# A nanobody against an acidic patch of a group-specific protein

A phenylalanine sits among acidic side chains on one helix of the target, a group-specific protein. That helix, the neighboring strands and nearby loops form the site for a 122-residue nanobody. All structures and binding effects described here come from computation, and none has been measured.

Target sequence: MKFDDQRLLGVRLGSVLVTEENQYLVIKKKDHYALLNIHNLECTHVEVQLEHLEEMLREDFQESITEIIAPEHIKIVAKNVI

Starting nanobody: QVQLVESGGGSVQPGESLRLSCQASGRGVSELGIAWYRQAPGKQRELVARISMYGRNIYGDSAWGRFTISRDNTRNTVYLQMTSLNVEDTAVYYCNGAFSPFGHRDFTFDYWGRGTQVTVSS

Modelled complex:
Amino acid sequence: MKFDDQRLLGVRLGSVLVTEENQYLVIKKKDHYALLNIHNLECTHVEVQLEHLEEMLREDFQESITEIIAPEHIKIVAKNVI
Amino acid sequence: QVQLVESGGGSVQPGESLRLSCQASGRGVSELGIAWYRQAPGKQRELVARISMYGRNIYGDSAWGRFTISRDNTRNTVYLQMTSLNVEDTAVYYCNGAFSPFGHRDFTFDYWGRGTQVTVSS
């Protein structure tokens, strides 16, 4: 039985949205959301609500999300540099 | 066959405004995802703005807060209103239209206009 609140499985602020081609970090600007491509660091600014981001990726970018990584499972690790 | 014709480019001074137009023929602009891209000399083409067939407005970093994309189905035209222009906005601006009759990227038809030059110089 799925005892899941959709908020736990859905797109949230700080989620990483994985598609076959890209990985996007969901960030919030002052009055809107943006998708930060974590490889090239380009932002795409959108005027949609958080719950519509998956639909937007599918319909407007032809990208289907294959995985949503919750913010709690994301860590930035600096390499050992001097 | 879809054709896209850009117009409205020109030379302006920093701080001024321009409105670019992309007129489609062969299909209605409501059936297309229409985007503006730009390419400055020596740089890669970058997304400026997109208006989806579902009415979503999407902006690249260079456009956010300064440029507005809109659609007029009666004139079959997509507009890019550019304000607060600066020298870094100098580029050829291209209209791109995409149509996917099957909702699958392997069957997406891409159409590009010839571009319109925008030059911002003091």

Residues are numbered sequentially along each chain, without an antibody numbering scheme. Each mutant is made from the best design so far and compared with it.

## The strand edge and the charged contacts

Would Y59D, in the binder's CDR2, disrupt binding? Yes, severe disruption is predicted. Tyr59 forms a backbone-to-backbone hydrogen bond with the target's His45, and the aspartate mutant has no reliable docked position. Aspartate could make the same bond, so that contact does not explain the loss. An added negative charge near an acidic target may contribute.

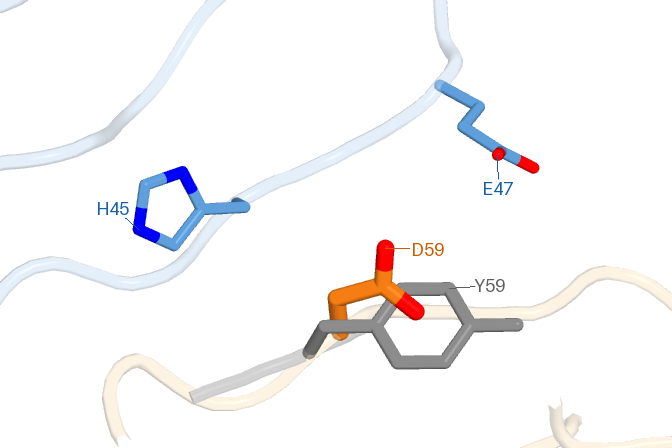
Y59D laid onto the earlier pose near His45 and Glu47, with the old side chain gray, the new one orange and target residues blue. These views use one predicted model apiece and draw its polar contacts as dashes; the description keeps to bonds found in a majority of the models.

Is R56Y/R105P a stronger binder than the starting design? No, it is predicted to be weaker. In CDR2, Arg56 forms salt bridges with the target's Glu55, Glu59 and Asp60 and lies against Val48 and Met56. In CDR3, Arg105 pairs with the target's Glu21 and touches Gln62. The mutant gives up both charges and cannot be placed confidently, though the two edits cannot be judged separately.

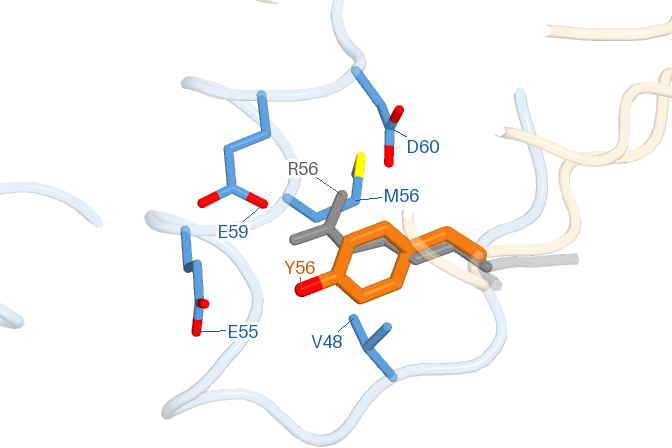
R56Y beside the target's Val48, Glu55, Met56, Glu59 and Asp60.

Does N57I improve recognition of the target? No, predicted recognition worsens. This CDR2 asparagine only grazes the target's His45, Val46 and Glu47, yet isoleucine leaves the pose uncertain. Such light contacts offer no explanation, although asparagine may help shape the loop.

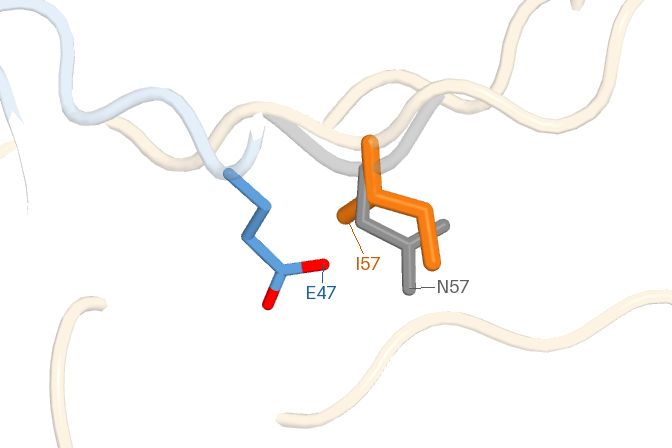
N57I near the target's Glu47.

What would you expect from R105Y alone? Expect much weaker binding, according to the model. Arginine's salt bridge to the target's Glu21 and its contact with Gln62 give way to an unresolved pose. A bulky, neutral ring may fit poorly among these acidic loops.

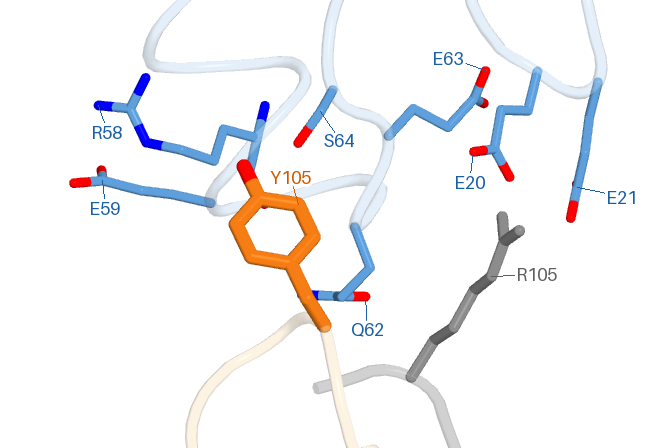
R105Y laid onto the earlier pose near the target's Glu20, Glu21, Gln62 and Glu63.

## CDR2 against the helix, and CDR3 alongside

Is I58A worth making in CDR2? Probably, since a gain in binding is predicted. Ile58 rests against the target's Val46, Met56, Asp60 and Phe61, whereas alanine just brushes Thr44, His45 and Val46. Meanwhile the binder's Arg105 leaves the target's Glu21 and hydrogen-bonds to the backbone of Phe61. Isoleucine may be too large for a comfortable fit, despite its hydrophobic contacts. I58A is carried forward.

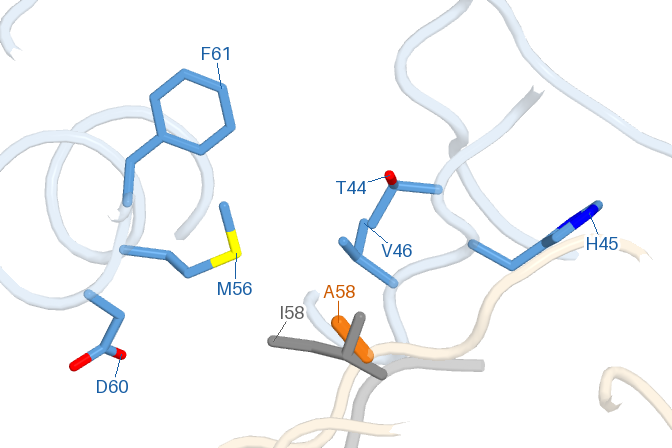
I58A among the target's Thr44, His45, Val46, Met56, Asp60 and Phe61.

Would Y59R disrupt binding? Yes, the predicted loss is large. No convincing pose remains to preserve Tyr59's backbone bond with the target's His45. Since both charges fare badly here, charge alone is an unlikely cause. The tyrosine ring may support the binder's own structure.

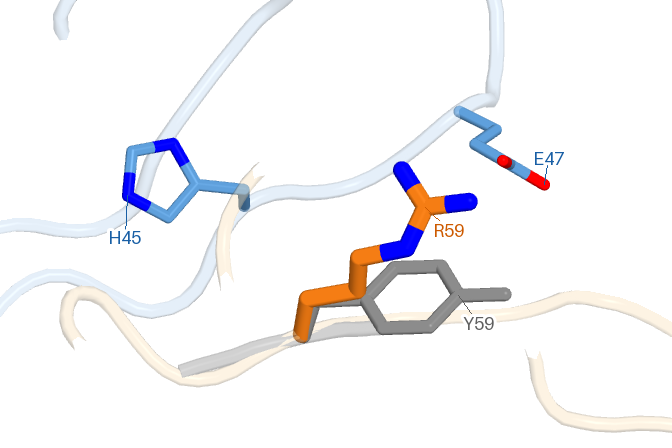
Y59R laid onto the earlier pose near the target's His45 and Glu47.

Is S52K/R105N a stronger binder than the best design so far? No, it is computed to be far weaker. Ser52 in CDR2 hydrogen-bonds to the target's Asp60, while Arg105 now bonds to the backbone of the target's Arg58 and Phe61. The mutant finds no dependable pose. Lysine may crowd Asp60 and asparagine may lack reach, but neither edit is isolated.

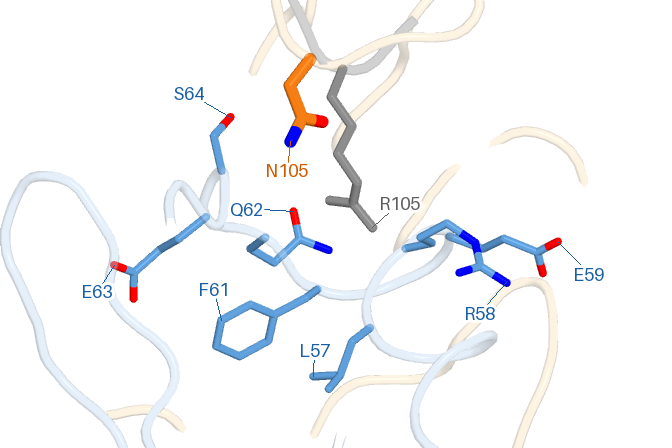
R105N laid onto the earlier pose near the target's Arg58, Phe61 and Gln62.

Does R50I in CDR2 improve recognition? No, predicted recognition falls sharply. Arg50 makes only glancing contact with the target's Thr44, Asp60, Phe61 and Gln62, but with isoleucine the complex cannot be modelled confidently. The contacts do not account for this, though a positive charge may help near so acidic a surface.

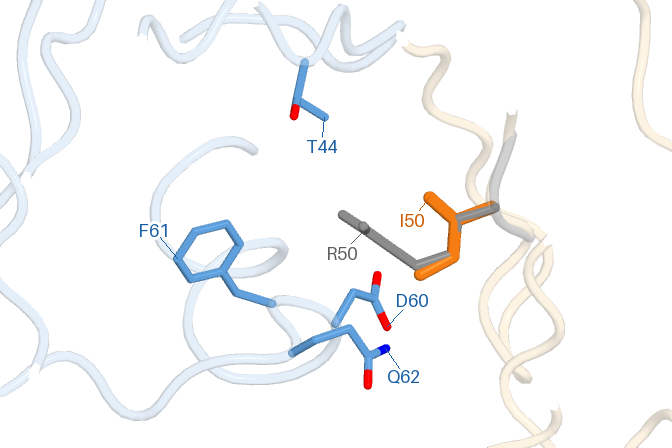
R50I laid onto the earlier pose near the target's Thr44, Asp60, Phe61 and Gln62.

What should you expect if A58G shrinks position 58 further? Expect far weaker binding in the model. Alanine only skims the target's Thr44, His45 and Val46, yet glycine leaves no trustworthy pose. Alanine may strike a balance, avoiding isoleucine's bulk while restraining the backbone more than glycine does.

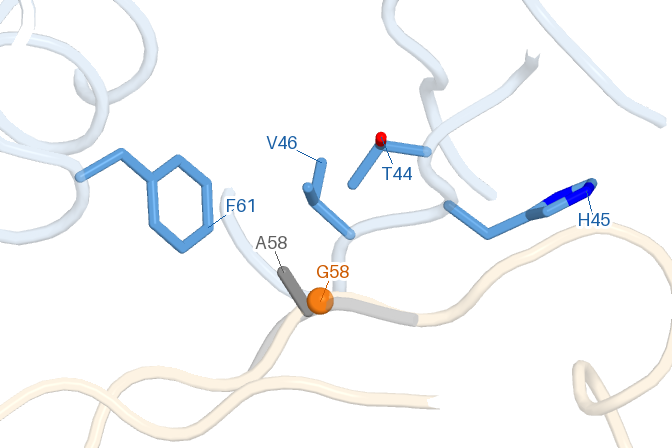
A58G beside the target's Thr44, His45, Val46 and Phe61.

Is Y59L/R105I worth trying? Probably not, as binding is predicted to drop steeply. Tyr59 bonds to the target's His45 backbone and Arg105 to that of Arg58 and Phe61, but the mutant has no settled position. Isoleucine cannot donate arginine's side-chain hydrogen bonds, and leucine lacks tyrosine's ring. Either edit could be responsible.

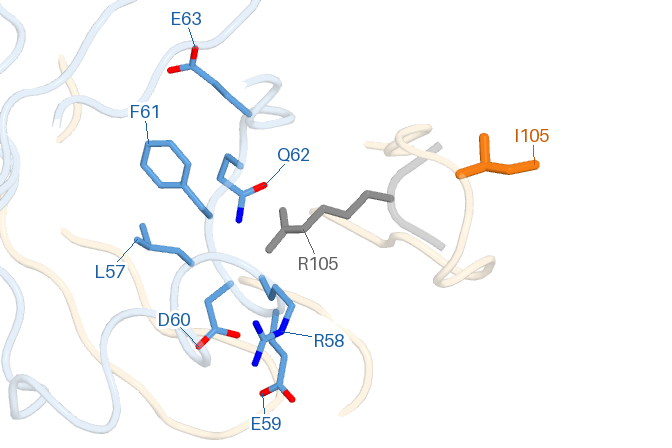
R105I laid onto the earlier pose near the target's Arg58, Phe61, Gln62 and Glu63.

Would R56P disrupt binding? Yes, predicted binding is badly disrupted. Arg56 bridges the target's Glu55, Glu59 and Asp60 and leans on Val48 and Met56, while the proline mutant lacks a credible pose. Proline removes the charge and constrains the backbone, and both effects plausibly matter.

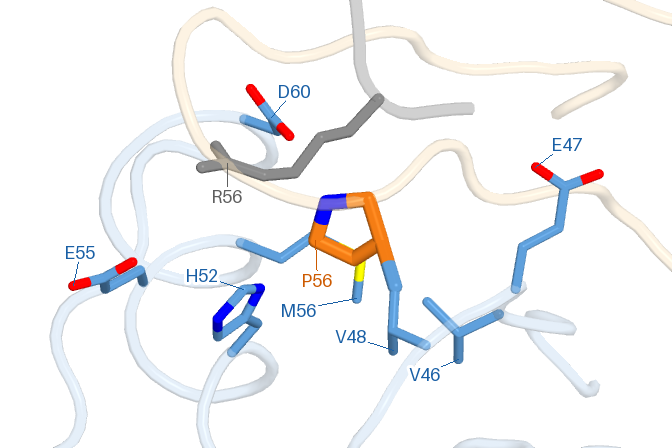
R56P beside the target's Val48, Glu55, Met56 and Asp60.

Is Y54D/R105K the stronger binder? No, it is predicted to be weaker. Tyr54 in CDR2 lies against the target's Glu59, so aspartate brings like charges together. Lys105 pairs with the target's Glu21 in place of arginine's backbone bonds. The binder's Arg50 and Ala58 gain contact with the target's Phe61, but Ser52 loses its bond to Asp60 and Arg56 leaves Met56. Repulsion is a plausible cause, though untested alone.

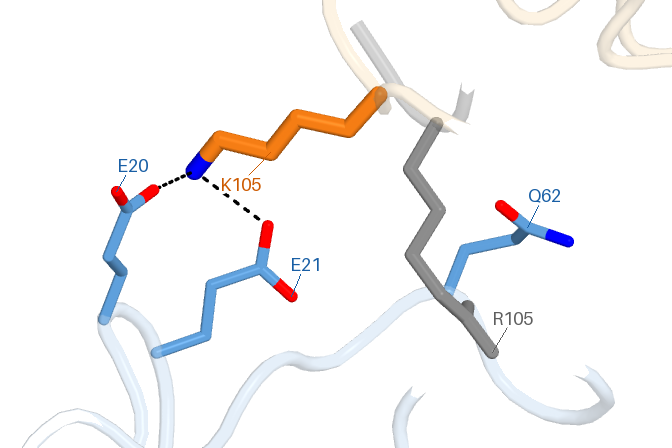
R105K near the target's Glu20, Glu21 and Gln62, with the old binder laid onto the new pose.

## The CDR2 turn and the target's Asp60

Does S52G improve recognition? Yes, predicted recognition improves greatly. Glycine gives up serine's hydrogen bond to the target's Asp60 and scarcely touches Asp60 or Phe61. The pose shifts, however, so that the binder's Met53 backbone bonds to Asp60, including its backbone, and Arg50 settles against Phe61. The framework's Asp61 loses a bond to the target's Cys43. Removing the side chain probably lets the turn approach Asp60 directly. S52G joins I58A.

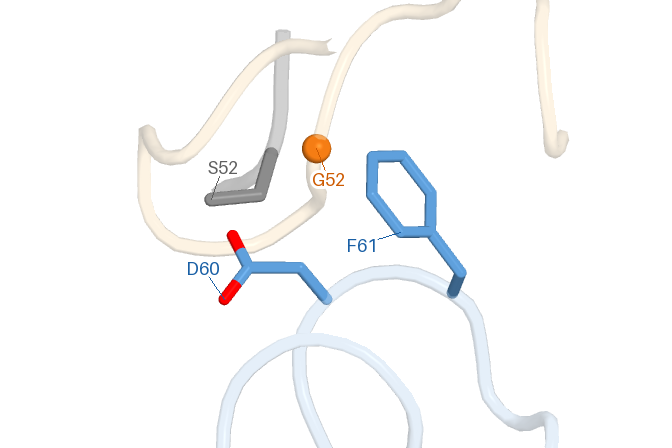
S52G beside the target's Asp60 and Phe61.

What would you expect from Y54L/R56Q? Expect weaker binding, going by the prediction. Leu54 keeps tyrosine's contacts with the target's Glu59 and Asp60. Gln56 still touches Val48 and Met56 and bonds to Asp60 through its backbone, but the salt bridges to Glu55, Glu59 and Asp60 disappear. Smaller contacts change elsewhere. The missing charge is the likeliest cause, although leucine may contribute.

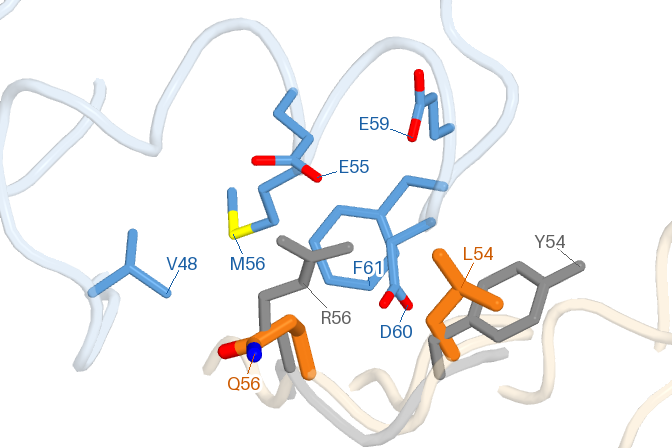
Y54L/R56Q beside the target's Val48, Glu55, Met56, Glu59 and Asp60.

Is R50S/G55I worth making? Probably not, because a large fall in binding is predicted. Ser50 hardly reaches the target's Phe61, on which arginine rested. Gly55 bonds to the target's Asp60 through its backbone, whereas Ile55 makes no lasting contact. The binder shifts, regaining its bond to Cys43 but losing the Met53 backbone-to-backbone bond and the Tyr54 bond to Asp60. Isoleucine may distort the turn, but its effect cannot be separated from serine's.

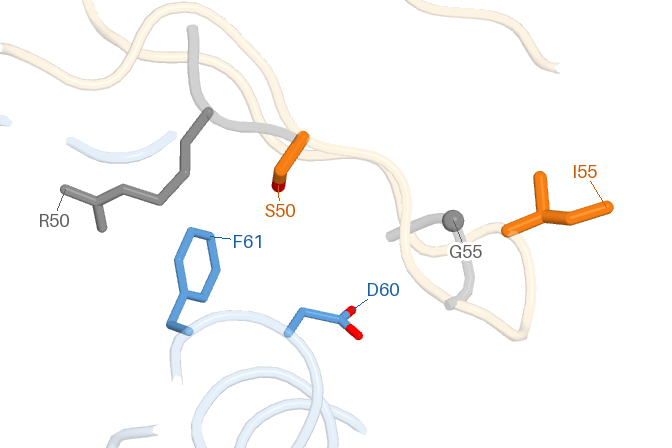
R50S/G55I beside the target's Asp60 and Phe61.

## The acidic loops

Would R105G disrupt binding? No, predicted binding is about the same. In this design Arg105 pairs with the target's Glu21, bonds to the backbone of Phe61 and Gln62, and touches Glu63, while glycine merely brushes Gln62. The contacts do not explain this tolerance. Perhaps the reseated CDR2 needs less support, or glycine avoids the crowding tyrosine may have caused. The design keeps Arg105.

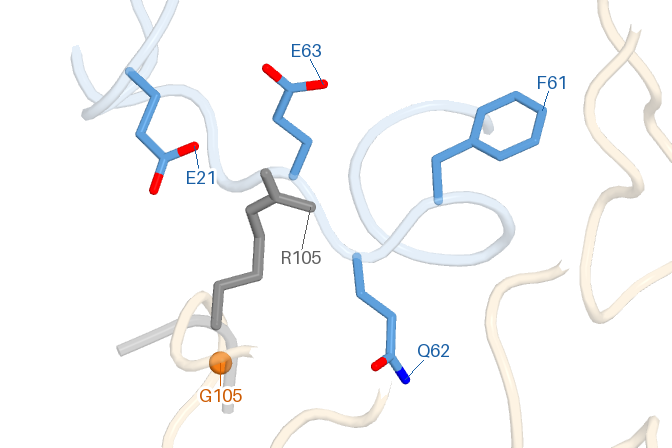
R105G near the target's Glu21, Phe61, Gln62 and Glu63.

Is G33N/D106R a stronger binder than the best design so far? Yes, it is predicted to be stronger. In CDR1, Asn33 hydrogen-bonds to the target's Gln62, where glycine had no stable contact. In CDR3, Asp106 sat unfavorably close to the target's Glu20, and arginine turns that repulsion into a salt bridge. Both edits make chemical sense and are kept, though their shares of the gain are unknown.

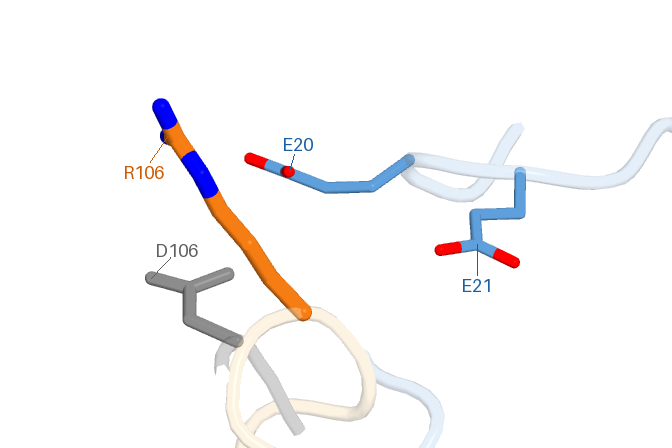
D106R near the target's Glu20 and Glu21.

## The whole interface

The best design overall carries G33N/S52G/I58A/D106R. It has a confidently modelled interface and is predicted to bind far better than the start.

Final nanobody: QVQLVESGGGSVQPGESLRLSCQASGRGVSELNIAWYRQAPGKQRELVARIGMYGRNAYGDSAWGRFTISRDNTRNTVYLQMTSLNVEDTAVYYCNGAFSPFGHRRFTFDYWGRGTQVTVSS

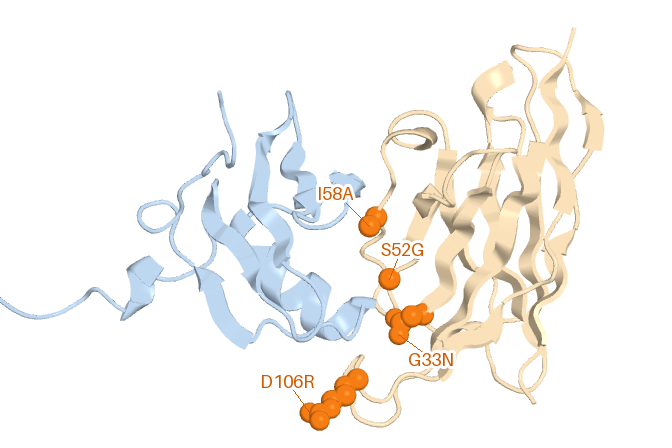
The final complex, with the target pale blue, the binder pale orange and side chains that differ from the start as orange spheres.

The predictions favor a binder whose CDR2 backbone, from Met53 to Arg56, hydrogen-bonds to the target's Asp60. They favor glycine at binder position 52, keeping Gly55, and alanine over isoleucine or glycine at 58. Ala58 and Arg50 both meet the target's Phe61. Along the strands, Tyr59 pairs with the target's His45 and is best retained, as is Asn57. The framework's Asp61 and Trp64 also meet His45, but are untested.

Positive side chains are favored opposite the target's acids: Arg56 at Glu55, Glu59 and Asp60, and Arg106 at Glu20, the latter together with a polar Asn33 reaching Gln62. Arg105 ends up paired with the target's Glu63, though it appears dispensable in a design with Gly52. The predictions argue against acidic side chains facing the target's glutamates, bulk in the CDR2 turn at 52 or 55, proline at 56 and tyrosine at 105.